Designing a minibinder for a nuclear transport factor 2 family protein

A tryptophan on a helix is the landmark of this site on the target, a nuclear transport factor 2 family protein from Actinomycetes. Nearby lie acidic side chains and loops rich in proline and glycine.

Target sequence: MTTTSATPTLVELSRKVAELSDRVRELTDRSEISTLVDAYFLSMDRRRFDSETVASLFTPDVTFDFPVGGSDLSDYAEAFGEVFGWYKFTHHVSGNHIVRLDGDRATLRWNAIMVHVHSDATVTARGLEPGARFDTGGVFEAEAVRTADGWRFRRLVLTDEVGWTNGTPPPAGPAL

Starting binder, with 64 residues in two helices: MSELKKQHAAAWIEYRATSREMGDVFLNTNDKKELKRLEKKADELQQLQIRLHKQYTKEDREAQ

All structures and outcomes here are model predictions, untested by experiment.

Binder helix 1 lies against target D75, E82 and W86, while helix 2 reaches from target R126 to the P67–G69 loop. Below, residues numbered 65 or higher are the target's, and lower numbers are the binder's. Each variant is made from, and compared with, the current lead, initially the starting binder. Its replacements carry forward only if it takes the lead.

1. Binder H8, on helix 1, hydrogen-bonds to the backbone of target P67, and E39, on helix 2, forms a salt bridge with R126. What does H8N + E39D do? Prediction: The variant is disfavored by the calculation and cannot be placed reliably on the target. Both new side chains are shorter, so either may fall short of its partner.

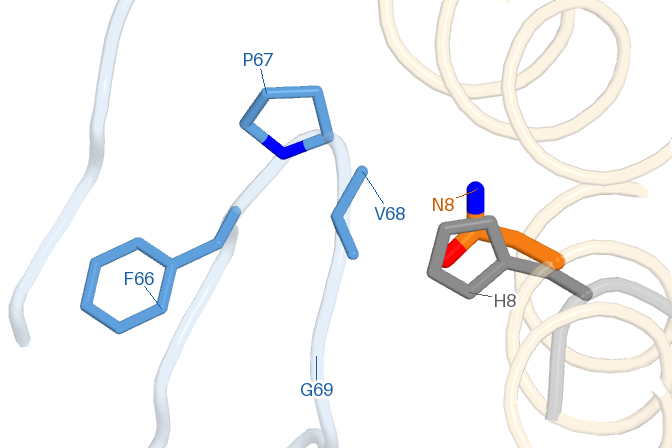
H8N beside target F66, P67 and V68, with the old side chain gray, the new one orange and target residues blue. Only one of the repeated predictions is pictured each time, with dashes for its possible hydrogen bonds; the text follows the consensus of the predictions, so the two can differ.

2. R20, on helix 1, pairs with target E82. On helix 2, L35 grazes A125 and E39 pairs with R126. How does R20M + L35M + E39L fare? Prediction: Predicted affinity falls sharply, and no clear binding mode emerges. Facing charged target residues with nonpolar side chains is a plausible cause.

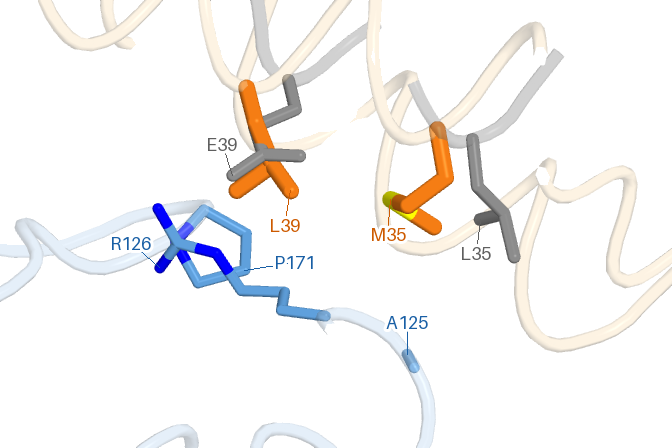
E39L and L35M with target A125, R126 and P171.

3. H53, on helix 2, hydrogen-bonds to target D65 and rests against F66 and P67, while R20 pairs with E82. What follows from R20S + H53L? Prediction: This variant is predicted to bind far worse, and its position is uncertain. Leucine cannot supply histidine's hydrogen bond, and serine is probably too short to reach E82.

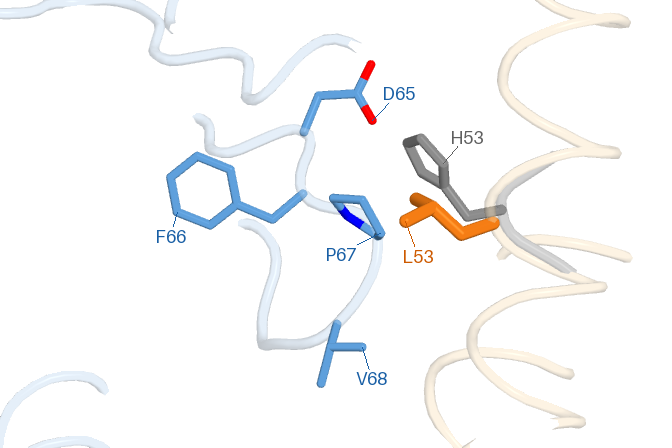
H53L laid onto the earlier design's pose, near target D65, F66 and P67.

4. R20Y + E39D changes the binder's partners for target E82 and R126. What is the effect? Prediction: It is far inferior by the score, with no dependable structure for the complex. Aspartate keeps its charge but loses reach, which may matter more when the salt bridge at position 20 also disappears.

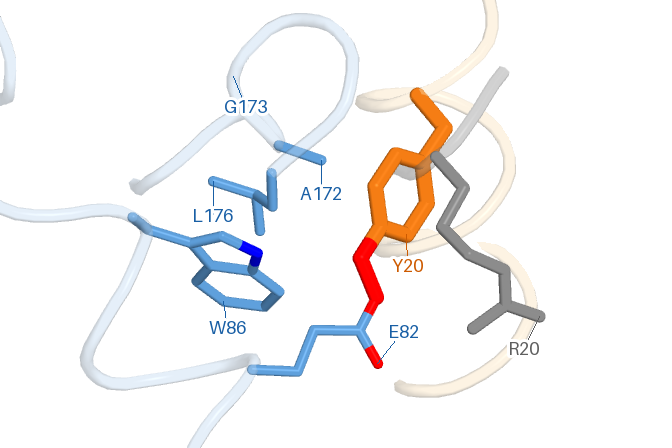
R20Y with target E82, W86 and A172.

5. Along helix 2, A42 touches target P171, Q46 and Q49 lie against V68, and Q49 hydrogen-bonds to the G69 backbone. How does A42L + Q46H + Q49A compare? Prediction: The combination is predicted to diminish binding greatly, leaving the contacts unresolved. Leucine may crowd P171, while alanine may leave a gap beside V68.

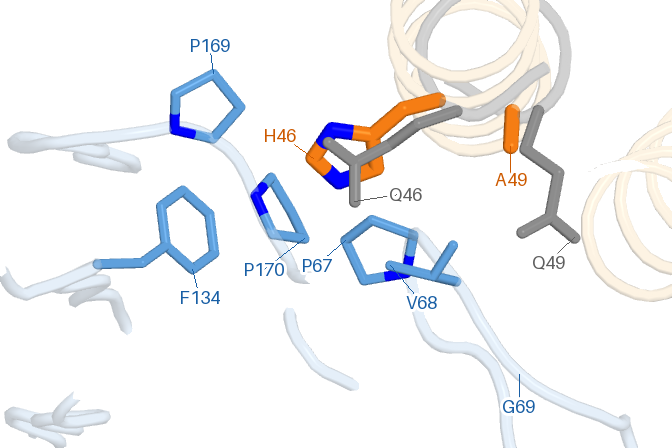
Q46H and Q49A with target V68, G69 and F134.

6. R16, on helix 1, forms salt bridges with target D75 and E82 and touches A79, while E39 pairs with R126. What happens with R16L + E39I? Prediction: The calculation strongly disfavors it and finds no convincing placement. Removing charge pairs from both helices, perhaps without compensating packing, could explain this.

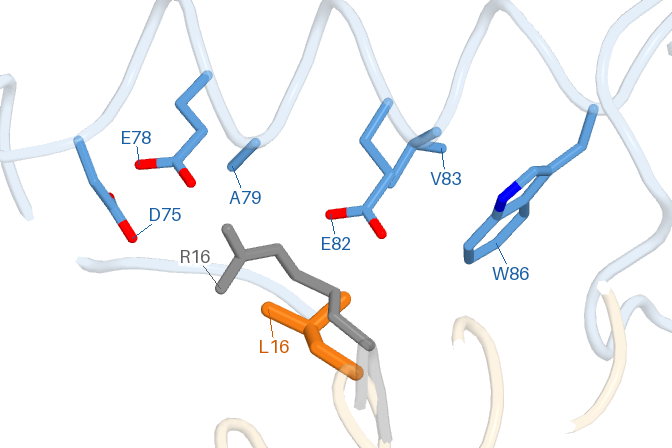
R16L overlaid on the earlier design's pose, near target D75, A79 and E82.

7. D43, on helix 2, has no lasting contact with the target, whereas R20 pairs with E82. Does R20N + D43M help or hurt? Prediction: Predicted affinity drops steeply, and the interface is poorly defined. The lost salt bridge may contribute, but the starting contacts say little about methionine's role.

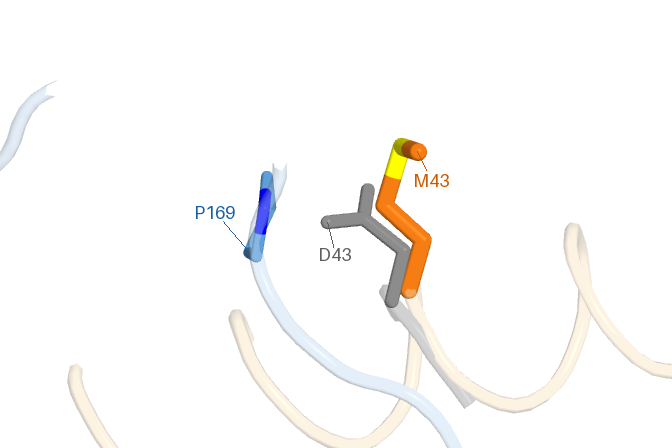
D43M laid onto the earlier design's pose, with target P169.

8. M22, on helix 1, rests on target P171, and E39 pairs with R126. What comes of M22I + E39Q? Prediction: Predicted affinity is about the same, so the current lead stays. I22 only brushes P171, A172 and G173, and Q39 skims R126 and P171. The salt bridge at position 39 thus appears dispensable, at least here, where a polar side chain of similar length takes over.

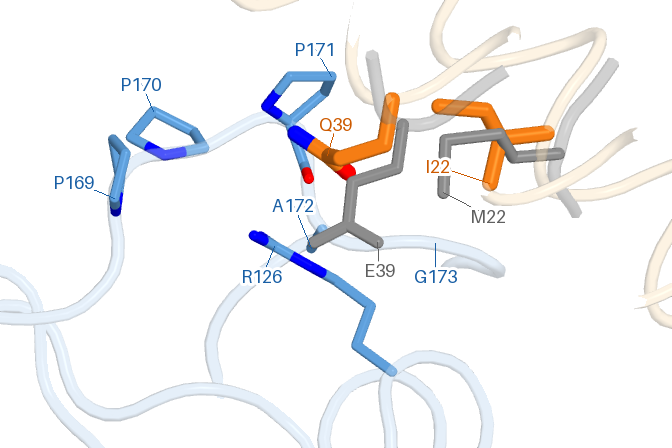
E39Q and M22I with target R126, P171 and A172.

9. A42 sits against target P171, and Q49 contacts V68 and the G69 backbone. Where does A42L + Q49N stand? Prediction: It is inferior by the score, and its contacts cannot be read with confidence. Position 42 may have little room for leucine, or asparagine may be too short for the loop.

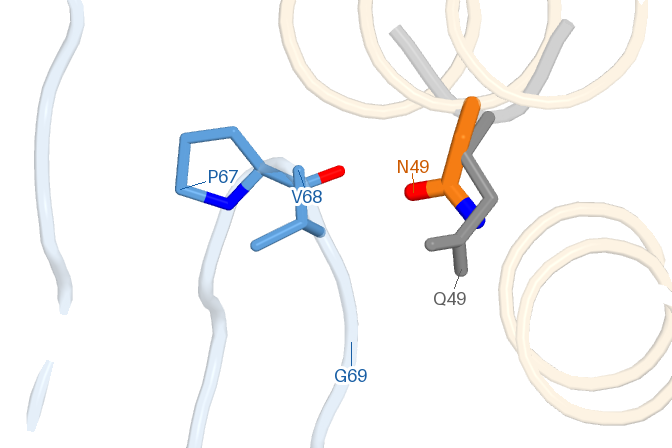
Q49N with target P67, V68 and G69.

10. F26, on helix 1, lies against target T124, A125 and P174, while R16 engages D75, A79 and E82. What does R16M + F26N bring? Prediction: The variant is predicted to bind much worse and has no settled orientation. Small, polar asparagine probably covers the ring's patch poorly, and the lost charge at position 16 may add to the cost.

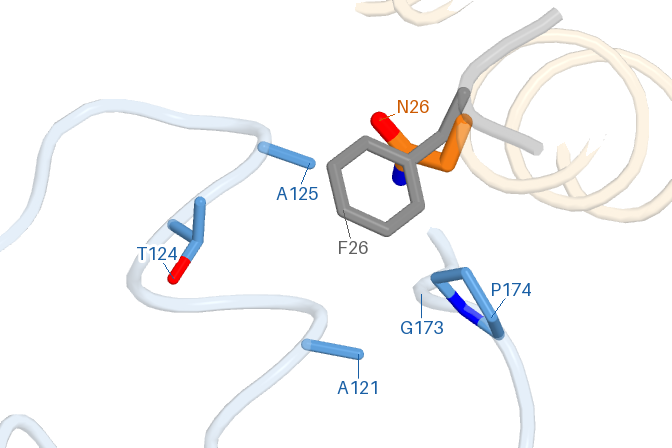
F26N overlaid on the earlier design's pose, near target T124, A125 and P174.

11. Y56, on helix 2, lightly contacts target D65 and F66, and R16 bridges D75 and E82. How does R16L + Y56L turn out? Prediction: It is heavily disfavored by the calculation, with no trustworthy geometry. Losing the salt bridges is one possible cause, although the tyrosine may matter more than its light contacts suggest.

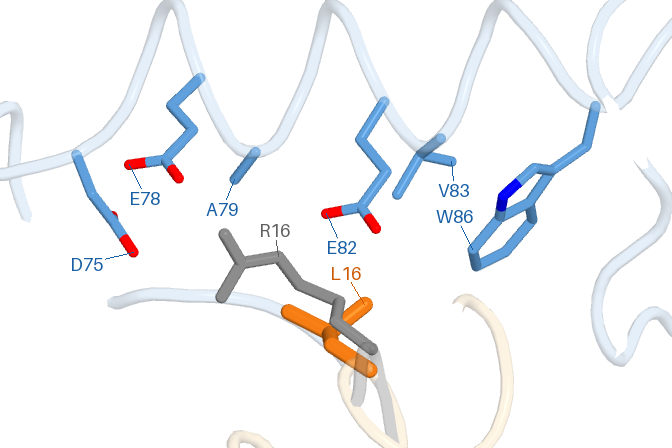
R16L on the earlier design's pose, with target D75, E78, A79 and E82.

12. Y15, on helix 1, contacts target W86 and P171, while Q49 meets V68 and G69. What results from Y15L + Q49W? Prediction: Predicted affinity falls a long way, and the binder's placement is doubtful. Leucine offers W86 no aromatic face, and a rigid tryptophan may be too bulky beside V68.

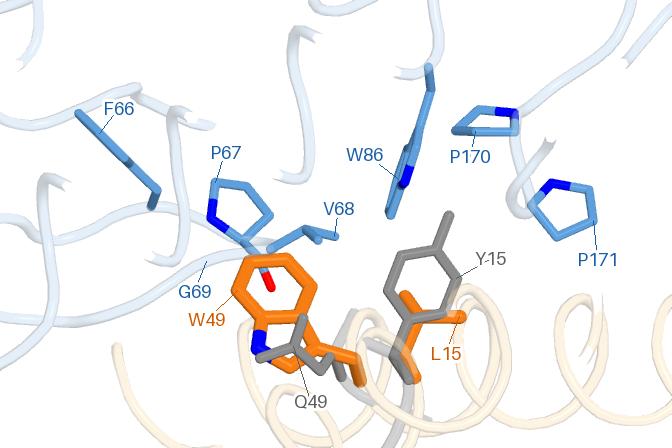
Y15L and Q49W laid onto the earlier design's pose, with target V68, W86 and P171.

13. R20 pairs with target E82, and Q46 leans on V68. What about R20V + Q46E? Prediction: This pair is far inferior by the score and yields no reliable complex. Valine is a poor helix former, and glutamate brings a charge to a nonpolar patch, so either could be responsible.

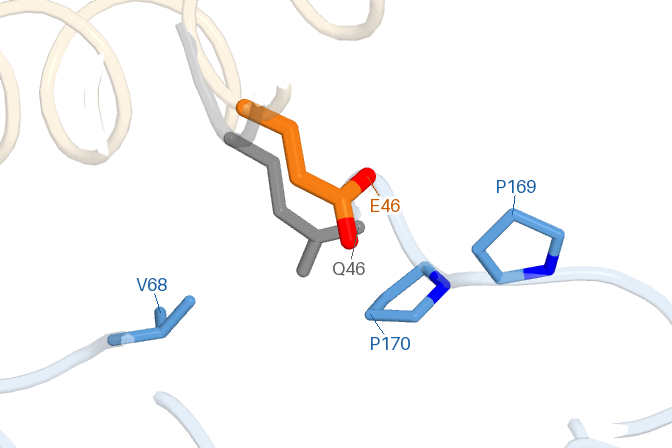
Q46E overlaid on the earlier design's pose, near target V68, P169 and P170.

14. F26 covers target T124, A125 and P174, and Q46 touches V68. How does F26Y + Q46Y fare? Prediction: It is favored by the calculation and becomes the current lead. Y46 keeps V68 and reaches F134, while Y26 retains A125 and P174. Elsewhere, Y15 loses its contact with P171, and S19 its hydrogen bond to W86. An aromatic ring at position 46 plausibly fills the nonpolar patch more fully than glutamine, though neither replacement is tested alone.

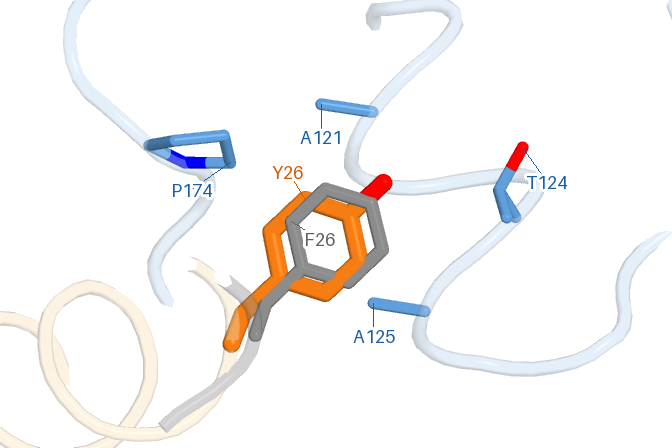
F26Y with target T124, A125 and P174.

15. R16 bridges target D75 and E82, S19 on helix 1 now rests against W86 and A172, and D43 grazes R126. What does R16K + S19N + D43E do? Prediction: These replacements are predicted to diminish binding severely, and the new contacts are unclear. Every charge is preserved, so shape is the likelier problem, perhaps with asparagine crowding W86.

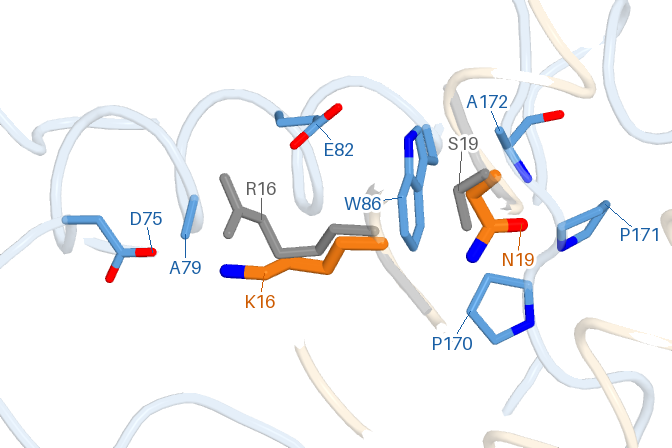
S19N and R16K on the earlier design's pose, with target D75, E82 and W86.

16. Q49 now contacts only target V68, and T57, farther along helix 2, has no stable partner. What follows from Q49M + T57R? Prediction: Predicted affinity rises, making this the current lead. M49 lies against V68, and R57 reaches D160, though it also nears the like charge of R155. S19 regains its hydrogen bond to W86, Y26 meets T124, and I50 meets P67. Methionine probably suits the nonpolar valine, and acidic D160 may offset the repulsion on R57.

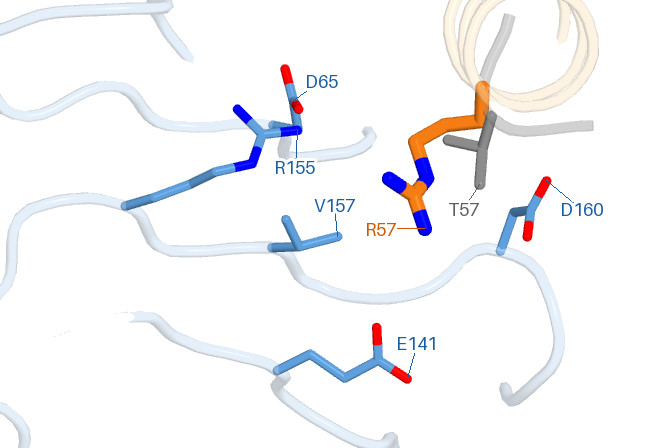
T57R with target D65, R155 and D160.

17. Along helix 1, R20 pairs with target E82, G23 just reaches P174, and L27 rests on L176. How does R20Y + G23A + L27A compare? Prediction: It is roughly level by the score, and the current lead stands. Y20 lies against E82 and hydrogen-bonds to it, A23 brushes P174, and A27 has no lasting contact. W12, on helix 1, gains a hydrogen bond to D75 and packing with D75 and A79. However, the R16–E82 salt bridge and the Y15–P170 and S19–W86 hydrogen bonds vanish. Gains and losses seem to cancel, and arginine is evidently not essential at position 20 in this setting.

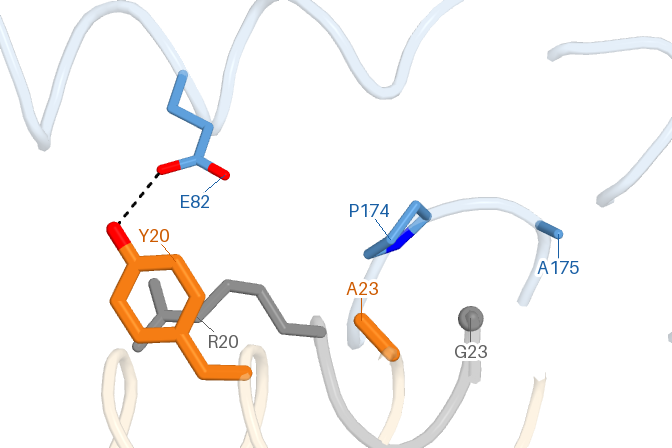
R20Y and G23A with target E82, P174 and A175.

18. Y15 touches target W86 and P171 and hydrogen-bonds to the P170 backbone, R16 engages D75, A79 and E82, and L27 meets L176. What happens with Y15W + R16I + L27I? Prediction: The variant is predicted to bind better and takes over as the current lead. W15 spans V83, W86, P170 and P171, I16 keeps only A79, and I27 contacts A175. W12 leaves V83 for A79 and D75, hydrogen-bonding to the latter, while S19 loses its hydrogen bond to W86. Broader packing by W15 and a new partner for D75 may repay the lost salt bridges, compensation that earlier variants at position 16 perhaps lack.

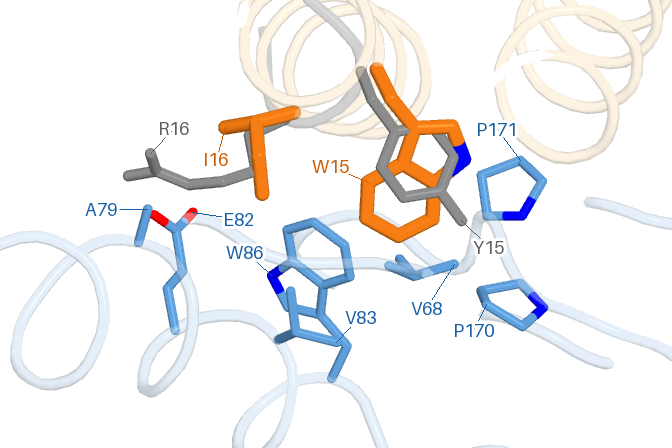
Y15W and R16I with target A79, V83, W86 and P171.

19. W12 nestles among target V68, G69, G70, D75, A79 and F80, hydrogen-bonding to D75. R20 meets E82 and P174, and H53 engages D65, F66 and P67. What is the effect of W12L + R20K + H53A? Prediction: The calculation strongly disfavors it and gives no credible binding mode. Shrinking W12 and H53 probably removes both packing and hydrogen bonds, though the replacements' separate effects are unknown.

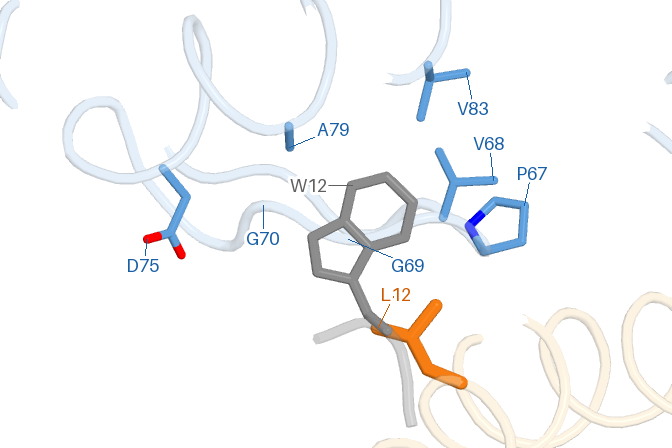
W12L with target V68, G69, D75 and A79.

The best design overall is variant 18, which carries Y15W + R16I + F26Y + L27I + Q46Y + Q49M + T57R. It is predicted to bind far better than the starting binder, and its interface is modelled with confidence.

Final sequence: MSELKKQHAAAWIEWIATSREMGDVYINTNDKKELKRLEKKADELYQLMIRLHKQYRKEDREAQ

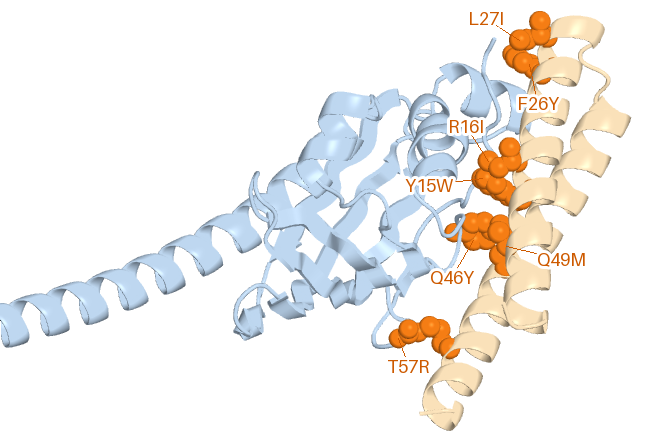
The whole final complex, with the target pale blue, the binder pale orange and side chains that differ from the start as orange spheres.

For this target, the predictions favor an aromatic, nonpolar center with polar edges. On helix 1, that means tryptophan at 12 between the V68–G70 loop and D75, tryptophan at 15 against W86 and the prolines, and an aromatic ring at 26 over T124 and A125. Isoleucines at 16 and 27 accompany W15. On helix 2, they favor tyrosine at 46 against V68, F134, P169 and P170, and flexible methionine at 49. These replacements arrive in groups, so individual credit remains an inference.

At the edges, the favored design keeps H8 hydrogen-bonded to the backbone of target F66 and P67, and H53 and Y56 bonded to D65. Acidic E39 and D43 face target R126, while R20, R57 and R61 pair with E82, D65 and D160, respectively. Neutral hydrogen-bonding residues can be tolerated in some combinations, as with Y20 or Q39.

The predictions disfavor combinations that shrink the rings at 12, 15, 26 or 53, enlarge S19 or A42, put a negative charge at 46, or give position 39 a shorter or nonpolar side chain. They support giving up the salt bridges at 16 only where new contacts appear to make up for them.